Interviewer: An arginine projects from a helix of our target, the type I-E CRISPR-associated protein Cse2/CasB from Saccharothrix, toward a 69-residue minibinder.

The target sequence is: MTTPLPSPANLTEDRRQFSTRFVTRIVALCEEDPGARAALKSGLGRTPQHRESVPMHRYLARFTRDAVLGGNHGQRCLYTIASLVAYRHETSIPAESPGNIGASFAYAANTRAFAVNTMDKSVQRLARQTADTVCAHLSHVLIPLRSGDIPVDFPRLLGDLIAWRRYHREIGTRWMQTFHLELDHDA

The binder starts as: SAKRMLADLIEMFMVIVDGLIYDAKRLKQEAEEAESGEDLEEVKEELIEKAQLYIDHFEDFLDMLGDVK

Computed backbone of the complex, before any changes:
Amino acid sequence: MTTPLPSPANLTEDRRQFSTRFVTRIVALCEEDPGARAALKSGLGRTPQHRESVPMHRYLARFTRDAVLGGNHGQRCLYTIASLVAYRHETSIPAESPGNIGASFAYAANTRAFAVNTMDKSVQRLARQTADTVCAHLSHVLIPLRSGDIPVDFPRLLGDLIAWRRYHREIGTRWMQTFHLELDHDA
Amino acid sequence: SAKRMLADLIEMFMVIVDGLIYDAKRLKQEAEEAESGEDLEEVKEELIEKAQLYIDHFEDFLDMLGDVK
């Protein structure tokens, strides 16, 4: 009896399971260990190769060999998501997913943390990023979303970022569409 | 609160500037180490792309800052 070879659907499921497992572990770590949280925050906005990312390696290296990451881009996604989780006021995972990052930007507009036009332009700028630029850009725009208490589905976001190199046009389009679908038209 | 939001926007600004300085230092070193005109042209192309990237970052920053009440 042999295990079937992975299919495209299995690779997507593997990415989702990995992303959920990773974010769950980072949230727990940040809750349990203030030193670990500080170490993960030190790399905010930076590549894994940056000198300020060195304190993060102790906590993240064990995840960097997972096949779903595919290489350096996937590793940058891990470091990016870990630092963003560590930066949040609350590190718990929401009981219900807020949706993809486009839904988070719509929430920010709906609650008037930022103007609709500001969030629309920001999601468009994100959607046009390449694999080499998306993590840095995302890190910058999510910093002020902390102050608005804007919910983010970090497992879903990590999965989208890992998939960005191959599917950025489709994912970016979905982010922009979701932003508009989630806006309050009466607002 | 406005105070909390402004503090986070200043953090955003600091993270952008740190990335800019890091990229600039790396590109300067690559230009100094280039051994051919093709290598220099690659550094120039990346410098142009980075300049546009940081313009985009600062535009997001200014848009968000303008929304602080």

What kind of evidence do we have?

Designer: All the structures and outcomes are computed predictions, untested by experiment.

Interviewer: Each round changes the parent sequence, the best binder so far. What does Met5→Ile/Leu9→Glu/Tyr22→Lys do?

Designer: It is predicted to impair binding severely. Binder Met5 and Leu9 originally rest against target Pro144, and Tyr22 against target His50. The variant cannot be placed reliably. A charge beside that nonpolar proline may be costly, but the changes aren't separated.

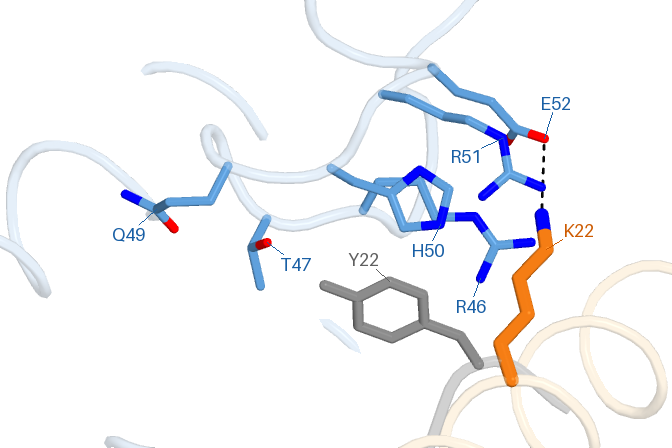
Tyr22→Lys near target His50, with the old side chain gray, the new one orange and target residues blue. Throughout, dashed lines are the polar contacts of just the one model drawn; the text counts only contacts that most of the models share.

Interviewer: And Glu11→Asp/Asp60→Leu/Asp63→Glu?

Designer: Predicted binding is about level, so the parent sequence stays. Leu60 trades a salt bridge to target Arg125 and a hydrogen bond to target His137 for packing against that histidine. Glu63 still pairs with Arg125 but loses target Lys121, while Asp11 exchanges packing for a hydrogen bond to target Tyr87. Gains and losses may cancel.

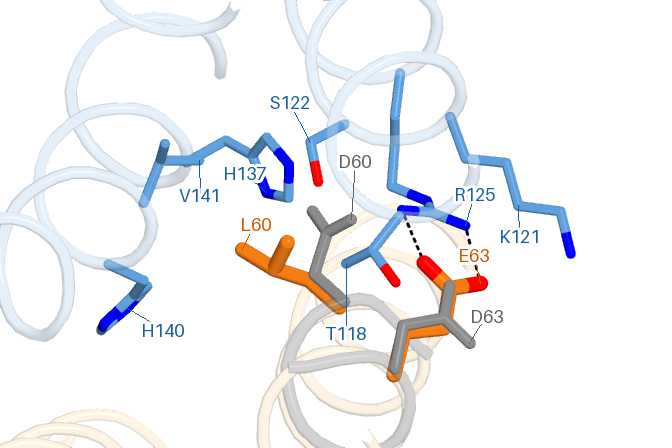
Asp60→Leu/Asp63→Glu beside target Lys121, Arg125 and His137.

Interviewer: What about Glu59→Gly alone?

Designer: The modelled interaction holds steady, and the change isn't kept. A salt bridge to target Arg125 disappears, perhaps cheaply because binder Asp60 and Asp63 also pair with that arginine.

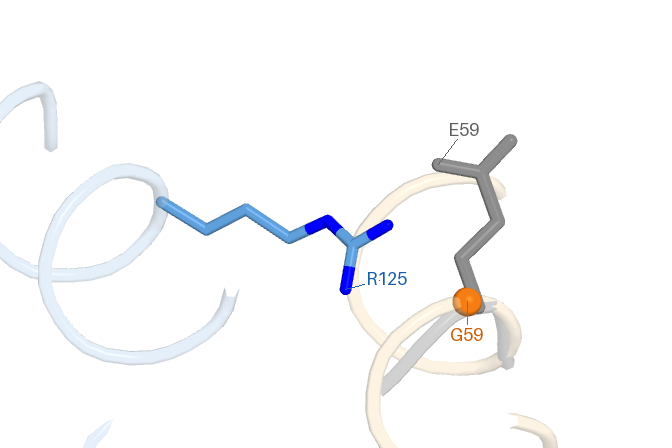
Glu59→Gly beside target Arg125.

Interviewer: How does Leu9→Val/His57→Phe/Met64→Asn fare?

Designer: It comes out far behind in the prediction, with no dependable placement. Phenylalanine cannot reproduce His57's hydrogen bond to target His137, and polar asparagine seems a poor substitute for methionine against target Phe114 and Pro144. The blame can't be divided.

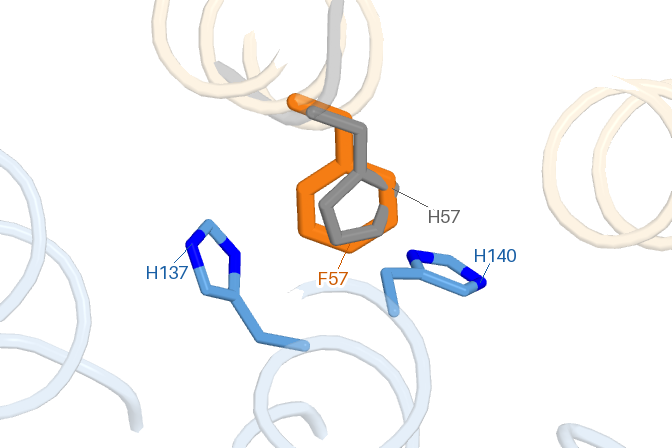
His57→Phe near target His137 and His140, with the variant overlaid on the earlier pose.

Interviewer: What happens with Glu11→Leu/Glu49→Lys/Tyr54→His?

Designer: The modelled interaction gets stronger, and this becomes the parent sequence. Glu49 had no lasting partner, whereas Lys49 forms a salt bridge with target Asp132, a plausible source of the gain. Leu11 lies against target Tyr87 and Ile143, as glutamate did, and neither residue at binder position 54 steadily touches the target.

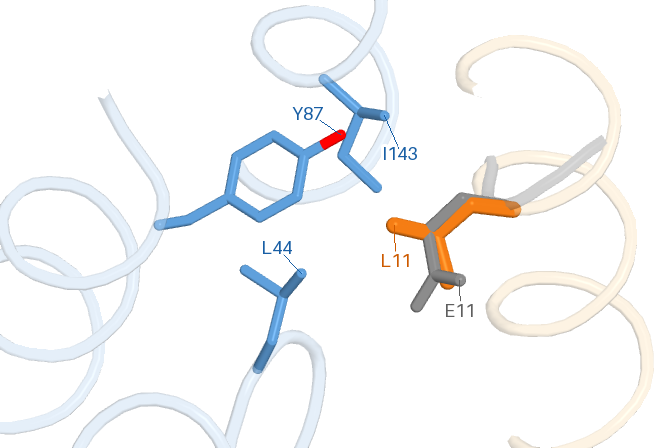
Glu11→Leu beside target Leu44, Tyr87 and Ile143.

Interviewer: And Arg4→Leu/Asp18→Glu/Met64→Tyr?

Designer: These are predicted to impair binding greatly, and the binder sits differently. Its residue 18 leaves target Arg46 for Phe114 and Thr118, while residue 4 loses target Ser147. Tyr64 meets target His140 instead of methionine's nonpolar patch, which may not accommodate the rigid ring.

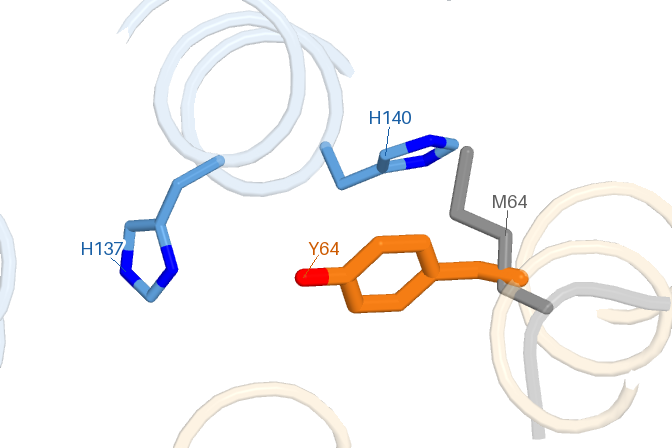
Met64→Tyr near target His137 and His140, with the earlier binder overlaid on the variant's pose.

Interviewer: What of Met5→Thr/Asp8→Ala/Leu27→Ile?

Designer: It comes out ahead in the prediction, and all three changes carry forward. Thr5 still touches target Phe114 and adds a hydrogen bond to Ser147. Ala8 gives up aspartate's polar links to target Tyr87, Arg146 and Ser147 but nestles against Ile143 and Pro144, which may suit a small nonpolar group. Binder residue 27 stays off the interface.

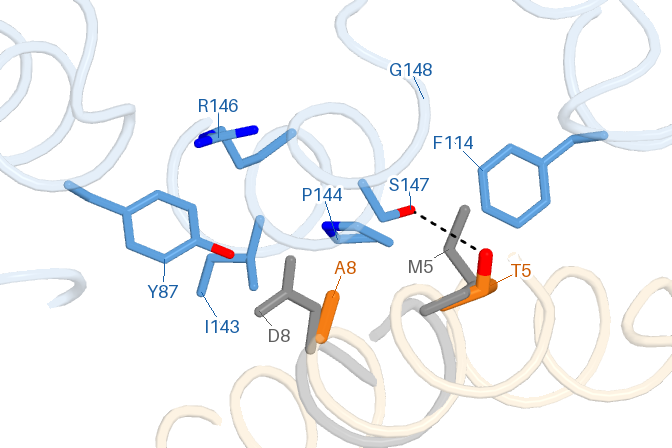
Met5→Thr/Asp8→Ala near target Phe114, Ile143, Pro144 and Ser147.

Interviewer: How about Val15→Ser/Glu59→Asp/Asp60→Lys?

Designer: The modelled interaction gets much weaker. The binder is repositioned, with residues 59 and 60 leaving target Arg125 for the region around Arg46, and Ser15 meeting target His137. Repulsion between Lys60 and Arg125 could disfavor the original arrangement.

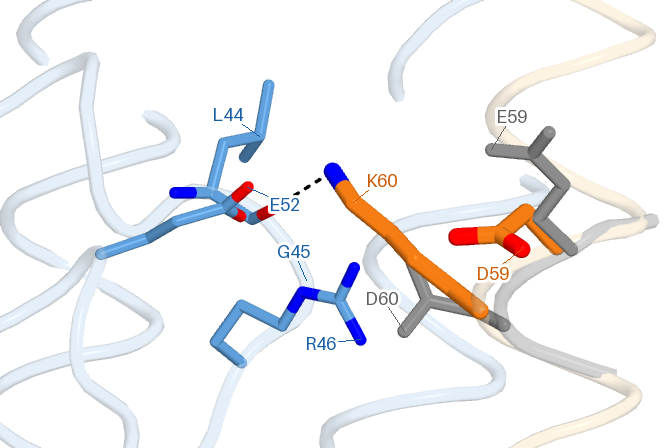
Glu59→Asp/Asp60→Lys near target Leu44 and Arg46, with the earlier binder overlaid on the variant's pose.

Interviewer: And Asp60→Glu/Asp63→Gln/Asp67→Tyr?

Designer: That falls far behind in the prediction, and no trustworthy arrangement emerges. In the parent sequence, Asp60 and Asp63 pair with target Arg125, while Asp67 hydrogen-bonds to target Thr118 and the Ala115 backbone. Altering length, charge and bulk together probably disrupts this network.

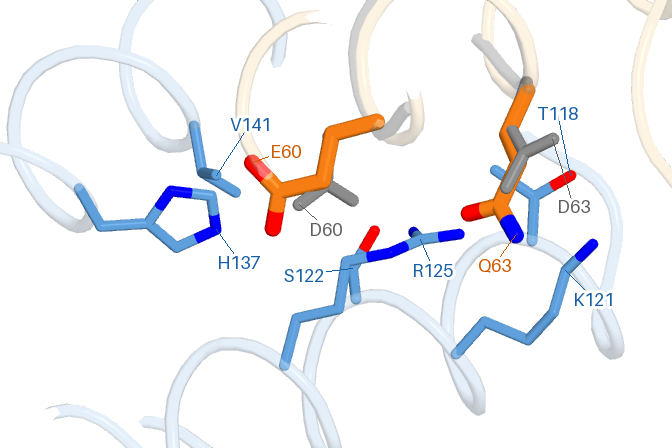
Asp60→Glu/Asp63→Gln near target Lys121 and Arg125, with the variant overlaid on the earlier pose.

Interviewer: What does Asp18→Glu/Lys49→Tyr/Asp67→Glu do?

Designer: It is predicted to impair binding. Glu67 preserves aspartate's contacts, and Glu18 still pairs with target Arg46 but loses a hydrogen bond to His50. Tyr49 forfeits the salt bridge to target Asp132, again suggesting that positive charge helps there.

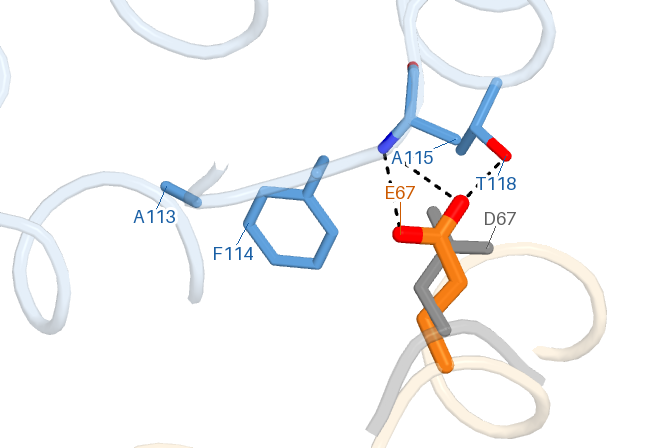
Asp67→Glu beside target Phe114, Ala115 and Thr118.

Interviewer: Where does Arg4→Gln/Val15→Phe/Asp18→Ser land?

Designer: About even in the prediction, so it isn't adopted. Gln4 loses a salt bridge to target Asp149, and Ser18 holds target Arg46 by a hydrogen bond instead of a charge pair. Phe15 keeps target Ile143 and reaches Leu44, nonpolar contact that may compensate.

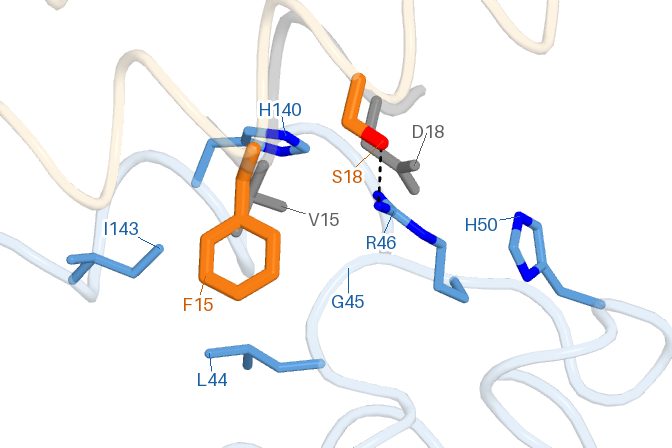
Val15→Phe/Asp18→Ser near target Leu44, Arg46 and Ile143.

Interviewer: And Leu9→Val/Val15→Gln/Asp60→His?

Designer: This round makes the modelled interaction far weaker. The shorter Val9 scarcely reaches target Pro144, and Gln15 touches target Leu44 but loses His140 and Ile143. His60 keeps a hydrogen bond to target Ser122 without the Arg125 salt bridge. The losses on both binder helices probably add up.

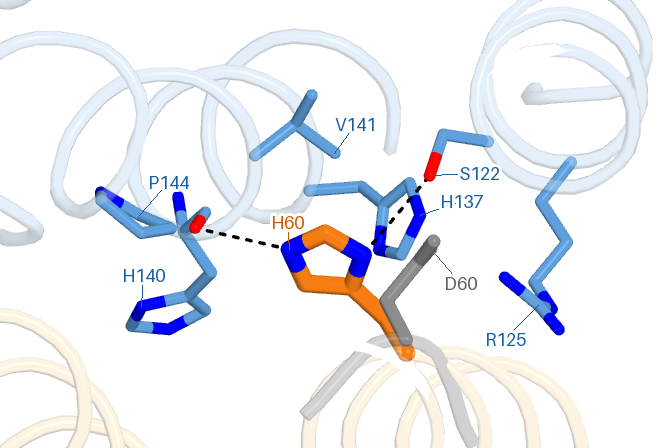
Asp60→His among target Ser122, Arg125, His140 and Val141.

Interviewer: What comes of Val15→Thr/Met64→Trp/Asp67→Ala?

Designer: It is predicted to impair binding sharply. Trp64 reaches further than methionine, touching target Met119 and Leu145, but Ala67 loses the hydrogen bonds to target Ala115 and Thr118. Thr15 swaps packing for a hydrogen bond to target His140. Extra contact at one position apparently doesn't ensure a better overall fit.

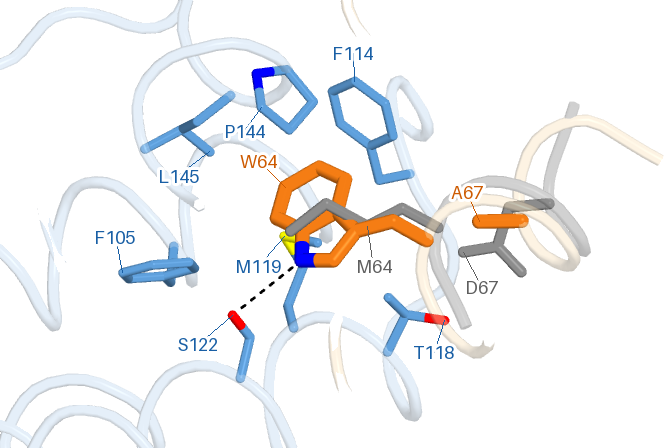
Met64→Trp/Asp67→Ala near target Phe114, Thr118, Met119 and Leu145.

Interviewer: What about His57→Ser?

Designer: This single change is predicted to improve binding and joins the parent sequence. Serine keeps the hydrogen bond to target His137 and adds one to His140. Binder Leu53 now settles against target Ala136 and His137, perhaps because its smaller neighbor leaves room.

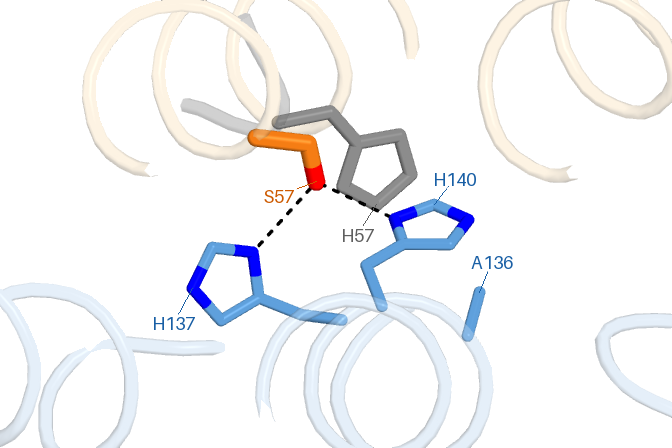
His57→Ser beside target Ala136, His137 and His140.

Interviewer: And Leu11→Glu?

Designer: Predicted binding is essentially unchanged, so leucine stays. Glutamate also lies against target Tyr87 and Ile143, adding a hydrogen bond to the tyrosine. This suggests Leu11 contributed little to the earlier gain.

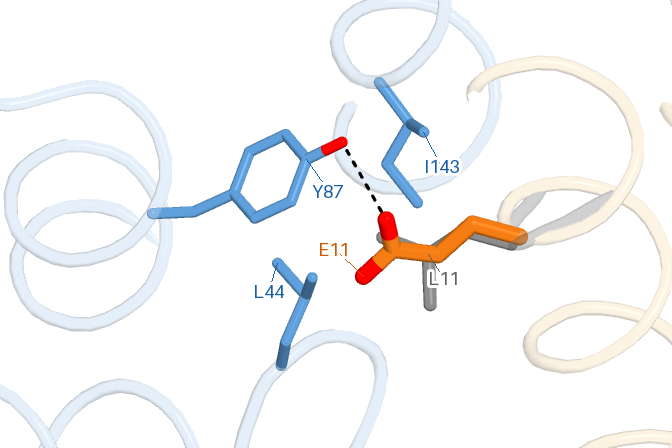
Leu11→Glu beside target Leu44, Tyr87 and Ile143.

Interviewer: Which design is best overall?

Designer: The one carrying Met5→Thr/Asp8→Ala/Glu11→Leu/Leu27→Ile/Glu49→Lys/Tyr54→His/His57→Ser. It comes out far ahead of the start in the prediction, with a confidently modelled interface.

Its sequence is: SAKRTLAALILMFMVIVDGLIYDAKRIKQEAEEAESGEDLEEVKEELIKKAQLHIDSFEDFLDMLGDVK

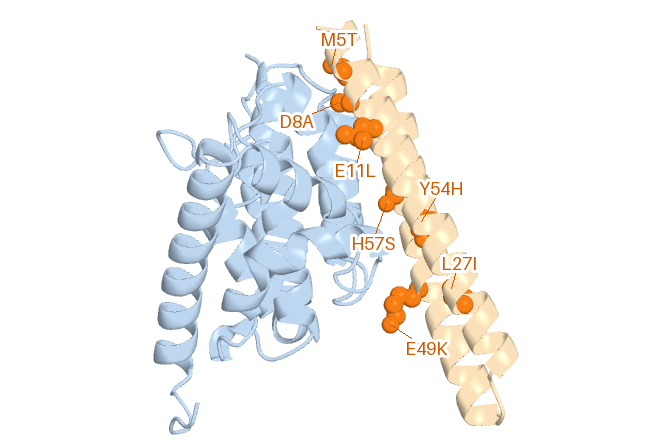
The whole final complex, with the target pale blue, the binder pale orange and side chains that differ from the start as orange spheres.

Interviewer: So what does this target want from a binder?

Designer: The predictions favor a nonpolar core with polar partners around it. Binder Ala8, Leu9, Met12, Val15 and Met64 cover the target patch formed by Phe114, Val141, Ile143 and Pro144, with binder Thr5 hydrogen-bonding at its edge. Binder Asp60 and Asp63 meet target Arg125, Asp67 bonds to target Thr118, and Lys49 complements target Asp132. A small hydroxyl side chain at binder position 57 suits the two target histidines, the only gain traced to one change.

Binder position 11 accepts leucine or glutamate, and 59 can lose its acid. Position 60 tolerates leucine in one combination, but lysine, glutamate and histidine there all accompany large predicted losses. So do polar residues at 15 and every replacement tried for Leu9 or Met64. The predictions argue against those choices, though each comes bundled with other changes.